A site built from strands and loops asks a binder to solve two chemical problems at once: covering nonpolar side chains, and finding hydrogen-bond partners for the polar groups buried along with them. Here the target was the fibronectin type-III domain of human fibronectin type III and SPRY domain-containing protein 2, whose site mixed valines, prolines and tyrosines with polar and charged residues.

Target sequence: PVINPQVPNSATGSSVRVCWSLYSDDTVESYQLSYRPVQDSSPGTDQAEFTVTVKETYCSVTNLVPNTQYEFWVTAHNRAGPSPSSERAVYMTAPS

Starting binder, a 118-residue nanobody: QWQLVESGGGLVQAGGSLRLSCTASGFTFSNYYRGWYRQTAGNEREWVAFINSKGRANYADSVKGRFTISRDNAKNTVYLQMNSLKPEDTAVYYCAAWTSRYAYLAHWGQGTPVTVSS

The predicted pose of the binder on its target:
Amino acid sequence: PVINPQVPNSATGSSVRVCWSLYSDDTVESYQLSYRPVQDSSPGTDQAEFTVTVKETYCSVTNLVPNTQYEFWVTAHNRAGPSPSSERAVYMTAPS
Amino acid sequence: QWQLVESGGGLVQAGGSLRLSCTASGFTFSNYYRGWYRQTAGNEREWVAFINSKGRANYADSVKGRFTISRDNAKNTVYLQMNSLKPEDTAVYYCAAWTSRYAYLAHWGQGTPVTVSS
Repeated sequence: PVINPQVPNSATGSSVRVCWSLYSDDTVESYQLSYRPVQDSSPGTDQAEFTVTVKETYCSVTNLVPNTQYEFWVTAHNRAGPSPSSERAVYMTAPS
Repeated sequence: QWQLVESGGGLVQAGGSLRLSCTASGFTFSNYYRGWYRQTAGNEREWVAFINSKGRANYADSVKGRFTISRDNAKNTVYLQMNSLKPEDTAVYYCAAWTSRYAYLAHWGQGTPVTVSS
């Protein structure tokens, strides 16, 4: 999958709308959207990754910290197993 | 001091065709994703099509088979050929250039209006 660019004014202080697209029309059973805050310090000390499973090519991700960068990646799952992960894309929440 | 400038919009009859262009100046976007989005008043921008740096394209379901995106890296330009236009395609069309790492800092044009009359 490929994660689309963040549309201006599409985020709130606690949420972002993440959209992605496929290059092929292969049947997909589900998508797994993973995300975490972007951290500049202390690699390896806090690795809270979050995951949402959806059937659509979009997800509104909530309960986020305002004015904060989050990185996202998506895998598609079919009967042959998971796809390679998308490139990691960085979105940003709005100020509160 | 770079910019993206859309052109080719206008008024067209249903069933007609238009070709949109988006030319970058002041910066080279050959390694960027390029894409087209559209927006009607009071709504969020809707994805239409994108093309990666190697020329692989993808389309929204609503435009598959009618629209074609292409890029000419030598001219730093991306095109959207719109055929079999419908009144539902009426919108302001924006081009974009981005990389995944900086998706929140995507580069956007100012938009070109397209009106499809019945």

Numbering runs sequentially along each chain, not by an antibody scheme. Every structure, gain, loss and tie described here was a computational estimate, not a measurement.

At the start, the binder's CDR2 loop lay against target Ser21 to Tyr23, CDR3 met the target strand around Val90, and framework residues covered target Pro5, Val7 and Pro8. Each mutant was made from, and compared with, the best design so far, called the incumbent.

## Mutant 1: positions 50 and 101

The predicted effect of tryptophan in place of Phe50 (CDR2) and tyrosine in place of Arg101 (CDR3) was improved binding. Trp50 still covered target Val2 and Tyr23 and added a hydrogen bond to target Ser21, which a phenyl ring cannot donate. Tyr101 spread across target Glu71, Arg88 and Val90, taking over Ser100's backbone bond to that valine, while binder Tyr33 lost its bond to target Glu87. Either substitution could explain the gain, and both were carried forward.

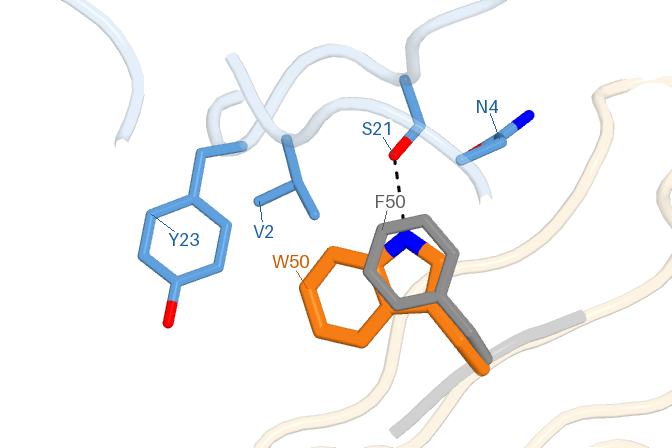
Tryptophan (orange) in place of Phe50 (gray), with target Val2, Ser21 and Tyr23 (blue). These views use one predicted model apiece and draw its polar contacts as dashes; some don't hold up in repeat predictions, and the text doesn't count them.

## Mutant 2: positions 101 and 104

As long as it carried prolines in place of Tyr101 and Tyr104, the binder was expected to fall far behind the incumbent. Both CDR3 tyrosines had made backbone hydrogen bonds to target Val90, and no reliable bound structure emerged without them. Proline lacks an amide hydrogen and restricts the backbone, so it probably disrupted this pairing.

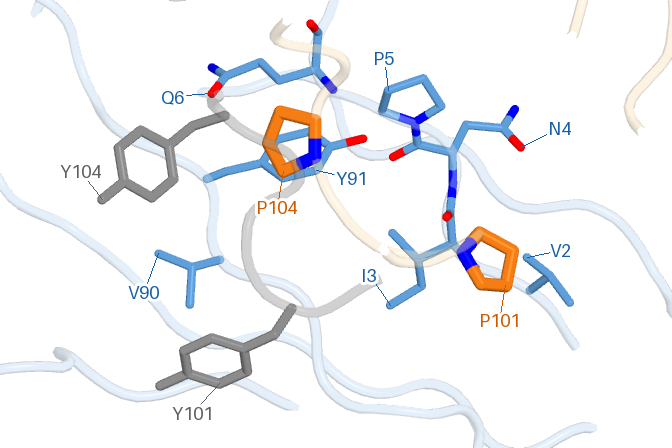
Prolines in place of Tyr101 and Tyr104, overlaid on the earlier pose near target Val90 and Tyr91.

## Mutant 3: positions 50 and 58

When glutamine in place of Trp50 and valine in place of Asn58 entered CDR2, predicted binding stayed about the same. The old residues' contacts with target Val2, Ser21 and Leu22 disappeared, but both newcomers rested on target Tyr23, with Gln50 also hydrogen-bonding to it. Gains and losses may have cancelled, and the incumbent stayed.

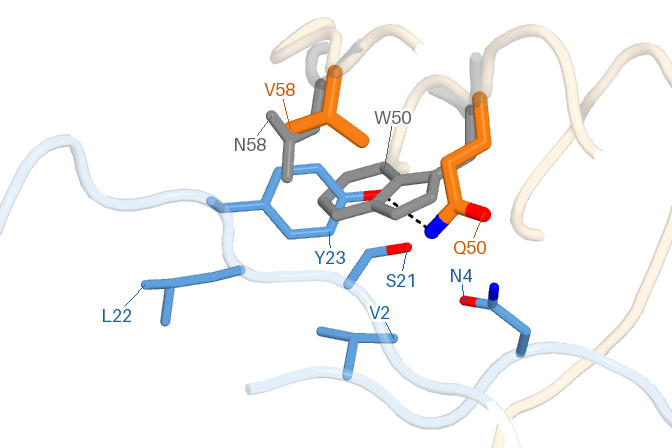
Glutamine in place of Trp50 and valine in place of Asn58, beside target Ser21 to Tyr23.

## Mutant 4: positions 103 and 104

The computed verdict on phenylalanine in place of Ala103 and valine in place of Tyr104 was greatly reduced binding. Ala103 had sat against target Pro5 and Tyr91, its backbone bonded to target Gln6 and Val90. Tyr104 had covered target Val90 to Met92 and hydrogen-bonded to target Gln69. The mutant could not be placed confidently, perhaps because of crowding at 103, lost coverage at 104, or both.

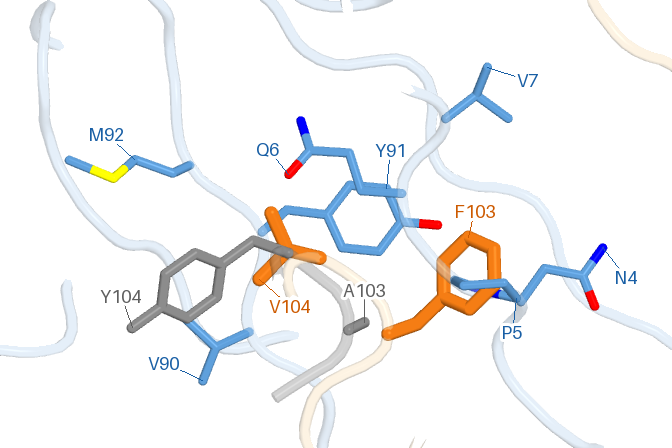
Phenylalanine in place of Ala103 and valine in place of Tyr104, overlaid on the earlier pose near target Pro5 and Tyr91.

## Mutant 5: positions 33 and 104

With lysine in place of Tyr33 (CDR1) and asparagine in place of Tyr104, modelled affinity fell sharply. The rings had covered target Val2 and target Val90 to Met92, respectively. Polar replacements would plausibly shield those surfaces poorly, though no dependable pose was available to check this.

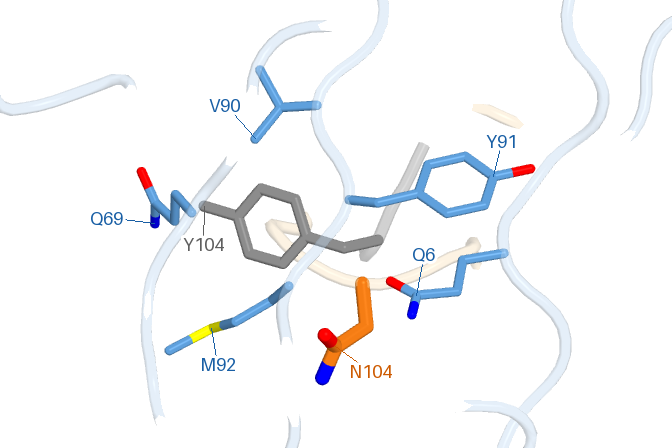
Asparagine in place of Tyr104, overlaid on the earlier pose near target Gln69 and Met92.

## Mutant 6: positions 101 and 104

The effect of isoleucine in place of Tyr101 and valine in place of Tyr104 was a large reduction in predicted binding. Both rings around target Val90 were gone, and the binding mode became uncertain. These beta-branched residues generally suit strands, so strand preference and hydrophobicity were apparently not enough.

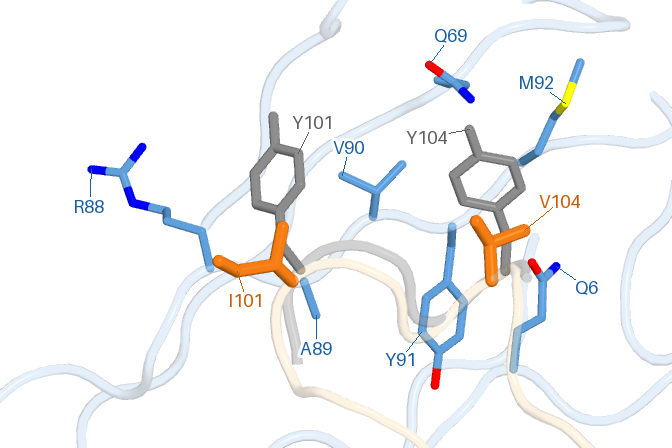
Isoleucine in place of Tyr101 and valine in place of Tyr104, along target Arg88 to Met92.

## Mutant 7: positions 98 and 101

Carrying tyrosine in place of Trp98 and glutamine in place of Tyr101, the binder was predicted to underperform the incumbent. Trp98, in CDR3, had rested on target Pro5, and Tyr101 on target Glu71, Arg88 and Val90. Shrinking the aromatic surface may have hurt at either spot, but the new contacts could not be assigned.

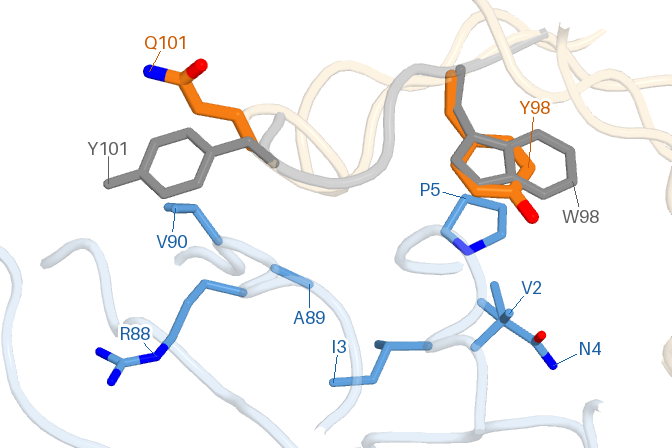
Tyrosine in place of Trp98 and glutamine in place of Tyr101, near target Pro5 and Val90.

## Mutant 8: positions 101 and 103

When tryptophan was introduced in place of Tyr101 and isoleucine in place of Ala103, computed binding weakened greatly. Both original residues had paired with the backbone of target Val90, and no convincing complex formed after the change. Added bulk so near that backbone may have obstructed the pairing.

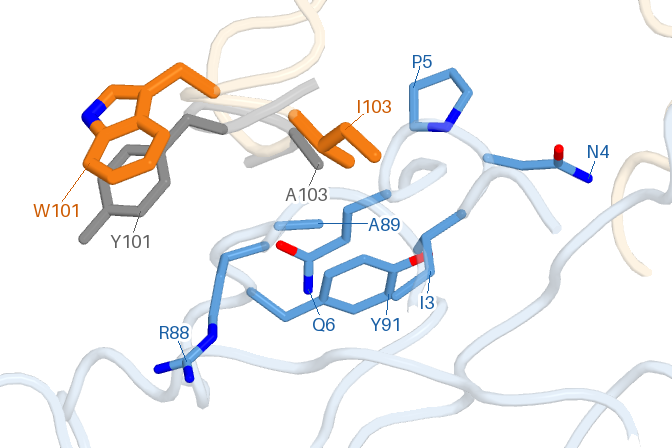
Tryptophan in place of Tyr101 and isoleucine in place of Ala103, near target Pro5, Arg88 and Tyr91.

## Mutant 9: positions 52 and 100

The verdict on aspartate in place of Asn52 (CDR2) and valine in place of Ser100 (CDR3) was improved predicted binding. Asn52 had only grazed target Tyr23, and Asp52 held no lasting contact. Val100 gave up serine's hydrogen bond to target Glu87 and merely brushed its surroundings. Framework Tyr37 and Arg45 gained packing on target Val7 and Pro8, respectively, but the contacts offered no clear explanation. Both substitutions joined the incumbent.

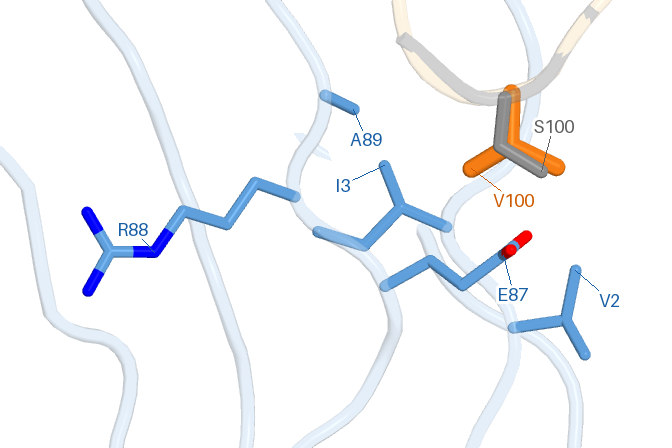
Valine in place of Ser100, near target Val2, Glu87 and Ala89.

## Mutant 10: positions 50 and 103

With tyrosine in place of Trp50 and threonine in place of Ala103, predicted affinity dropped steeply. Trp50 had hydrogen-bonded to target Ser21, and Ala103 had fitted against target Pro5 and Tyr91. A branched, polar threonine might suit that spot badly, but with paired changes and no trustworthy pose, the cause remained open.

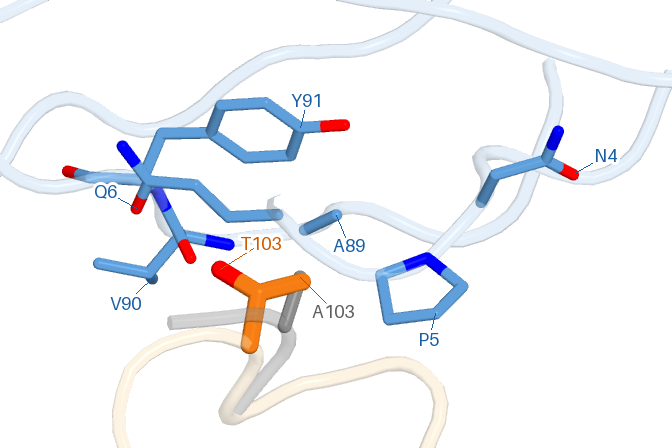
Threonine in place of Ala103, overlaid on the earlier pose near target Pro5 and Tyr91.

## Mutant 11: positions 33 and 101

The computed effect of leucine in place of Tyr33 and histidine in place of Tyr101 was a large loss of binding. Leu33 no longer reached target Val2. His101 kept the backbone bond to target Val90 and bonded to the backbone of target Arg88, but lost tyrosine's packing and its hydrogen bond to target Glu71. Backbone pairing alone seemed insufficient.

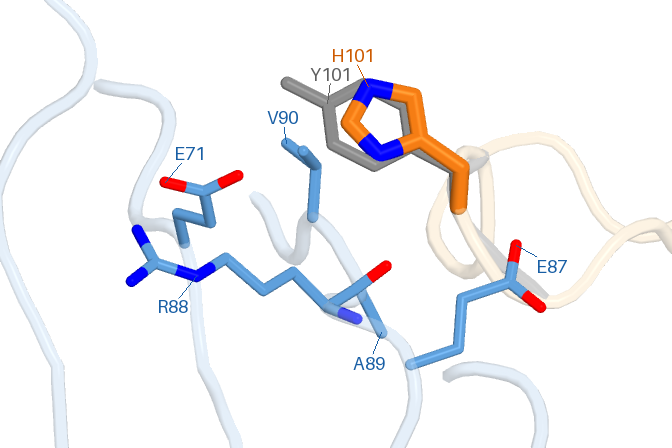
Histidine in place of Tyr101, near target Glu71, Arg88 and Val90.

## Mutant 12: positions 103 and 104

As long as it had leucine in place of Ala103 and histidine in place of Tyr104, the binder was expected to track the incumbent closely. Leu103 preserved alanine's contacts and also reached target Ile3, Asn4 and Ala89. His104, another polar ring, still hydrogen-bonded to target Gln69 and covered target Val90 to Met92. Position 103 could thus accept a larger residue, suggesting that shape mattered more than size. Neither substitution was kept.

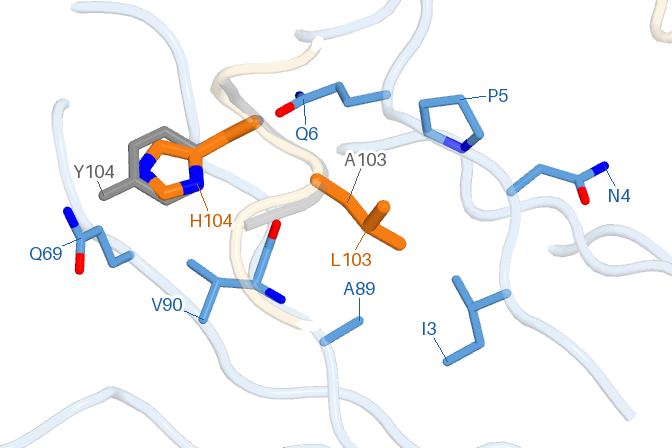
Leucine in place of Ala103 and histidine in place of Tyr104, near target Pro5, Gln69 and Val90.

## Mutant 13: positions 101 and 104

When lysine went in place of Tyr101 and valine in place of Tyr104, modelled binding became far weaker. The tyrosines had hydrogen-bonded to target Glu71 and Gln69. Lysine could in principle pair with the glutamate, but no credible pose supported that idea.

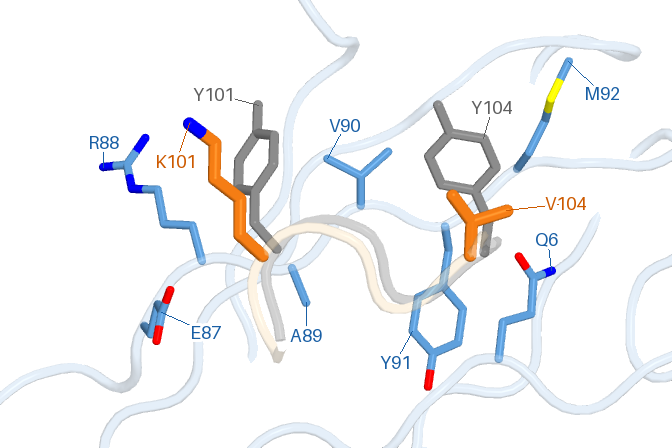
Lysine in place of Tyr101 and valine in place of Tyr104, along target Glu87 to Met92.

## Mutant 14: positions 101 and 104

The verdict on isoleucine in place of Tyr101 and valine in place of Tyr104, retried on the newer incumbent, was again far weaker predicted binding. Without the rings around target Val90, the complex remained unresolved. Binder Asp52 and Val100 evidently did not compensate.

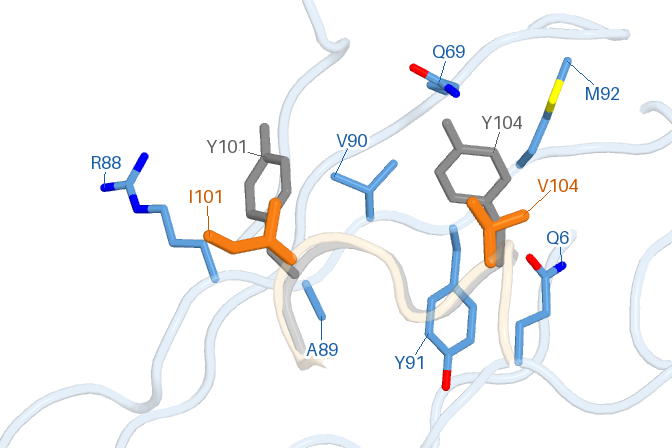
Isoleucine in place of Tyr101 and valine in place of Tyr104, near target Gln69 and Val90.

## Mutant 15: positions 50 and 101

With phenylalanine in place of Trp50 and arginine in place of Tyr101, both starting residues, computed affinity fell. Phe50 kept the packing but lost the hydrogen bond to target Ser21. Arg101 formed a salt bridge with target Glu71, yet packed only against target Val90. The charge pair apparently did not repay those losses, consistent with the first mutant.

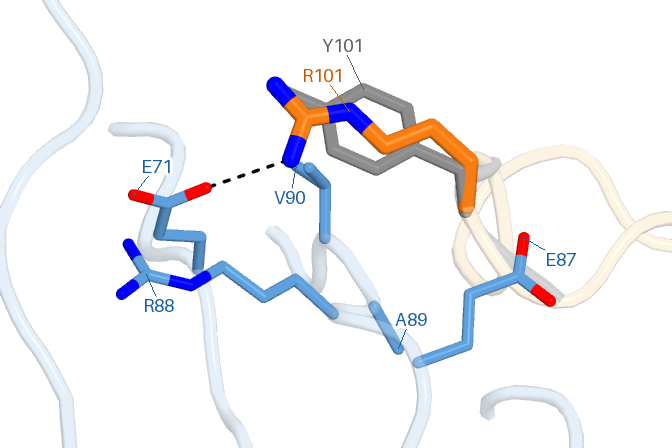
Arginine in place of Tyr101, near target Glu71, Arg88 and Val90.

## Mutant 16: positions 58 and 105

The predicted effect of valine in place of Asn58 and alanine in place of Leu105 (CDR3) was better binding. Val58 traded a hydrogen bond to the backbone of target Leu22 for nonpolar contact with target Leu22 and Tyr23. Binder Tyr33 and Asp52 gained hydrogen bonds to that tyrosine, and framework Glu44 reached target Ser10. Position 105 had no stable target contact before or after, though an indirect contribution remained possible. Both substitutions were carried forward.

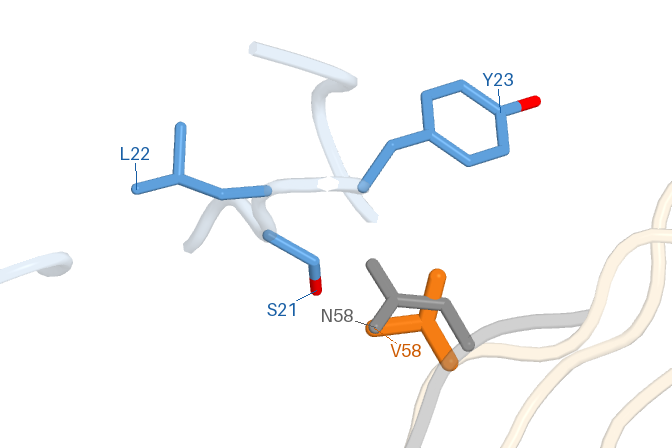
Valine in place of Asn58, beside target Ser21, Leu22 and Tyr23.

## Mutant 17: positions 100 and 101

Carrying serine in place of Val100 and arginine in place of Tyr101, the binder was predicted to trail the incumbent badly. Ser100 recovered its hydrogen bonds to target Glu87 and Val90, but Arg101 only skimmed target Arg88 and Val90 and missed target Glu71. The lost tyrosine contacts probably outweighed the recovered bonds.

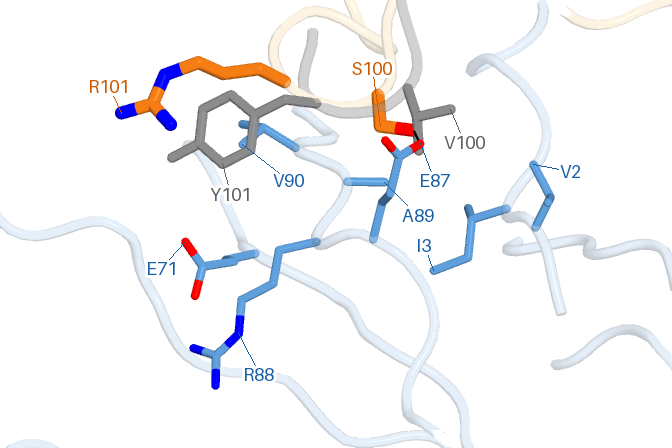
Serine in place of Val100 and arginine in place of Tyr101, near target Glu71, Glu87 and Val90.

## Mutant 18: positions 100 and 101

When tyrosine was put in place of Val100 and arginine in place of Tyr101, expected binding weakened severely. Tyr100 extended valine's contact with target Glu87 to target Val2 and Ala89 and paired with the backbone of target Val90, which Arg101 scarcely reached. A neighboring ring seemed unable to replace the one at 101.

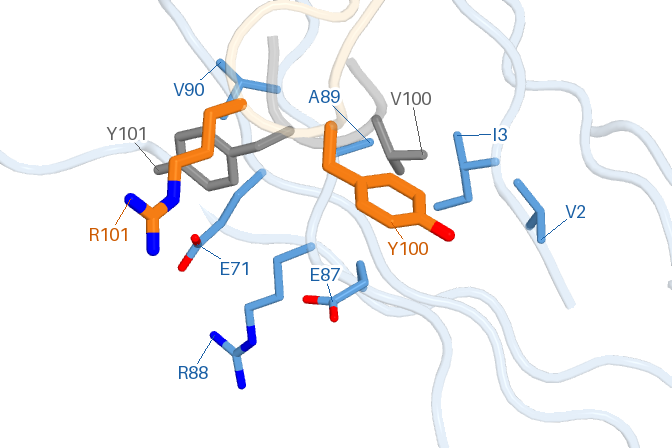
Tyrosine in place of Val100 and arginine in place of Tyr101, near target Val2, Glu87 and Val90.

## Mutant 19: positions 58 and 106

The computed verdict on isoleucine in place of Val58 and aspartate in place of Ala106 (CDR3) was greatly reduced binding. Ile58 kept target Tyr23 but shifted from target Leu22 to Ser21, and Asp106 lost alanine's faint contact with target Pro5. Binder Tyr33, Glu44 and Arg45 also lost interactions with target Tyr23, Ser10 and Val7, respectively. Either the extra bulk or the new charge may have unsettled the fit.

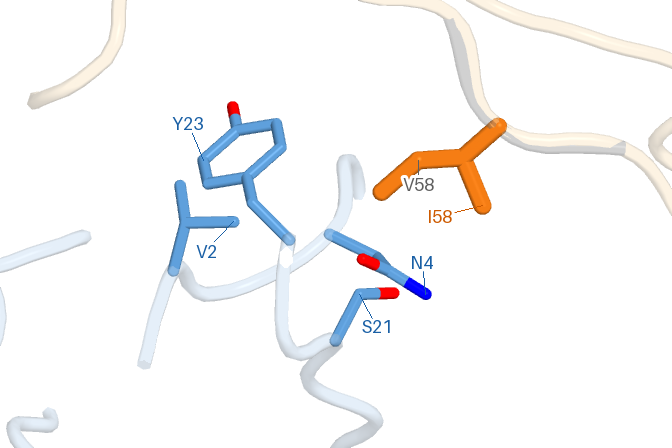
Isoleucine in place of Val58, with the old binder overlaid on the new pose, near target Ser21 and Tyr23.

## What this target wants

The best design was mutant 16, which differed from the start at Trp50, Asp52, Val58, Val100, Tyr101 and Ala105. It was predicted to bind far better than the starting nanobody, with moderate confidence in the modelled interface.

Final sequence: QWQLVESGGGLVQAGGSLRLSCTASGFTFSNYYRGWYRQTAGNEREWVAWIDSKGRAVYADSVKGRFTISRDNAKNTVYLQMNSLKPEDTAVYYCAAWTVYYAYAAHWGQGTPVTVSS

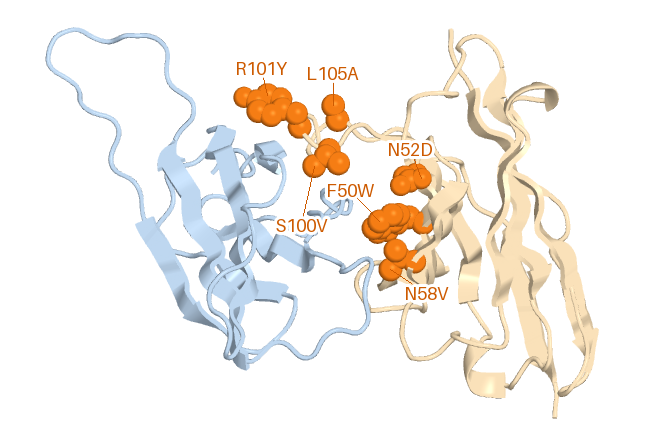
The final complex, with the target pale blue, the binder pale orange and the changed side chains as orange spheres.

The predictions favored a CDR3 whose backbone paired with target Gln6 and Val90, with tyrosine at 101 reaching target Glu71 and a hydrogen-bonding ring at 104 reaching target Gln69. Alanine suited 103, and leucine there was tolerated alongside His104. In CDR2, they favored tryptophan at 50 beside target Ser21 and a compact valine at 58 against target Leu22 and Tyr23. Binder Tyr33, Trp98 and the framework covered the target's valines and prolines from Val2 to Pro8, while the contributions of Asp52, Val100 and Ala105 stayed unclear.

The predictions disfavored proline in the paired backbone, every tested replacement of Tyr101, loss of the ring at 104, and beta-branched or aromatic residues at 103. Mutants that replaced Tyr33 or Trp98, or combined Ile58 with Asp106, also fared worse. Because substitutions always came in pairs, each single-position preference remains an inference.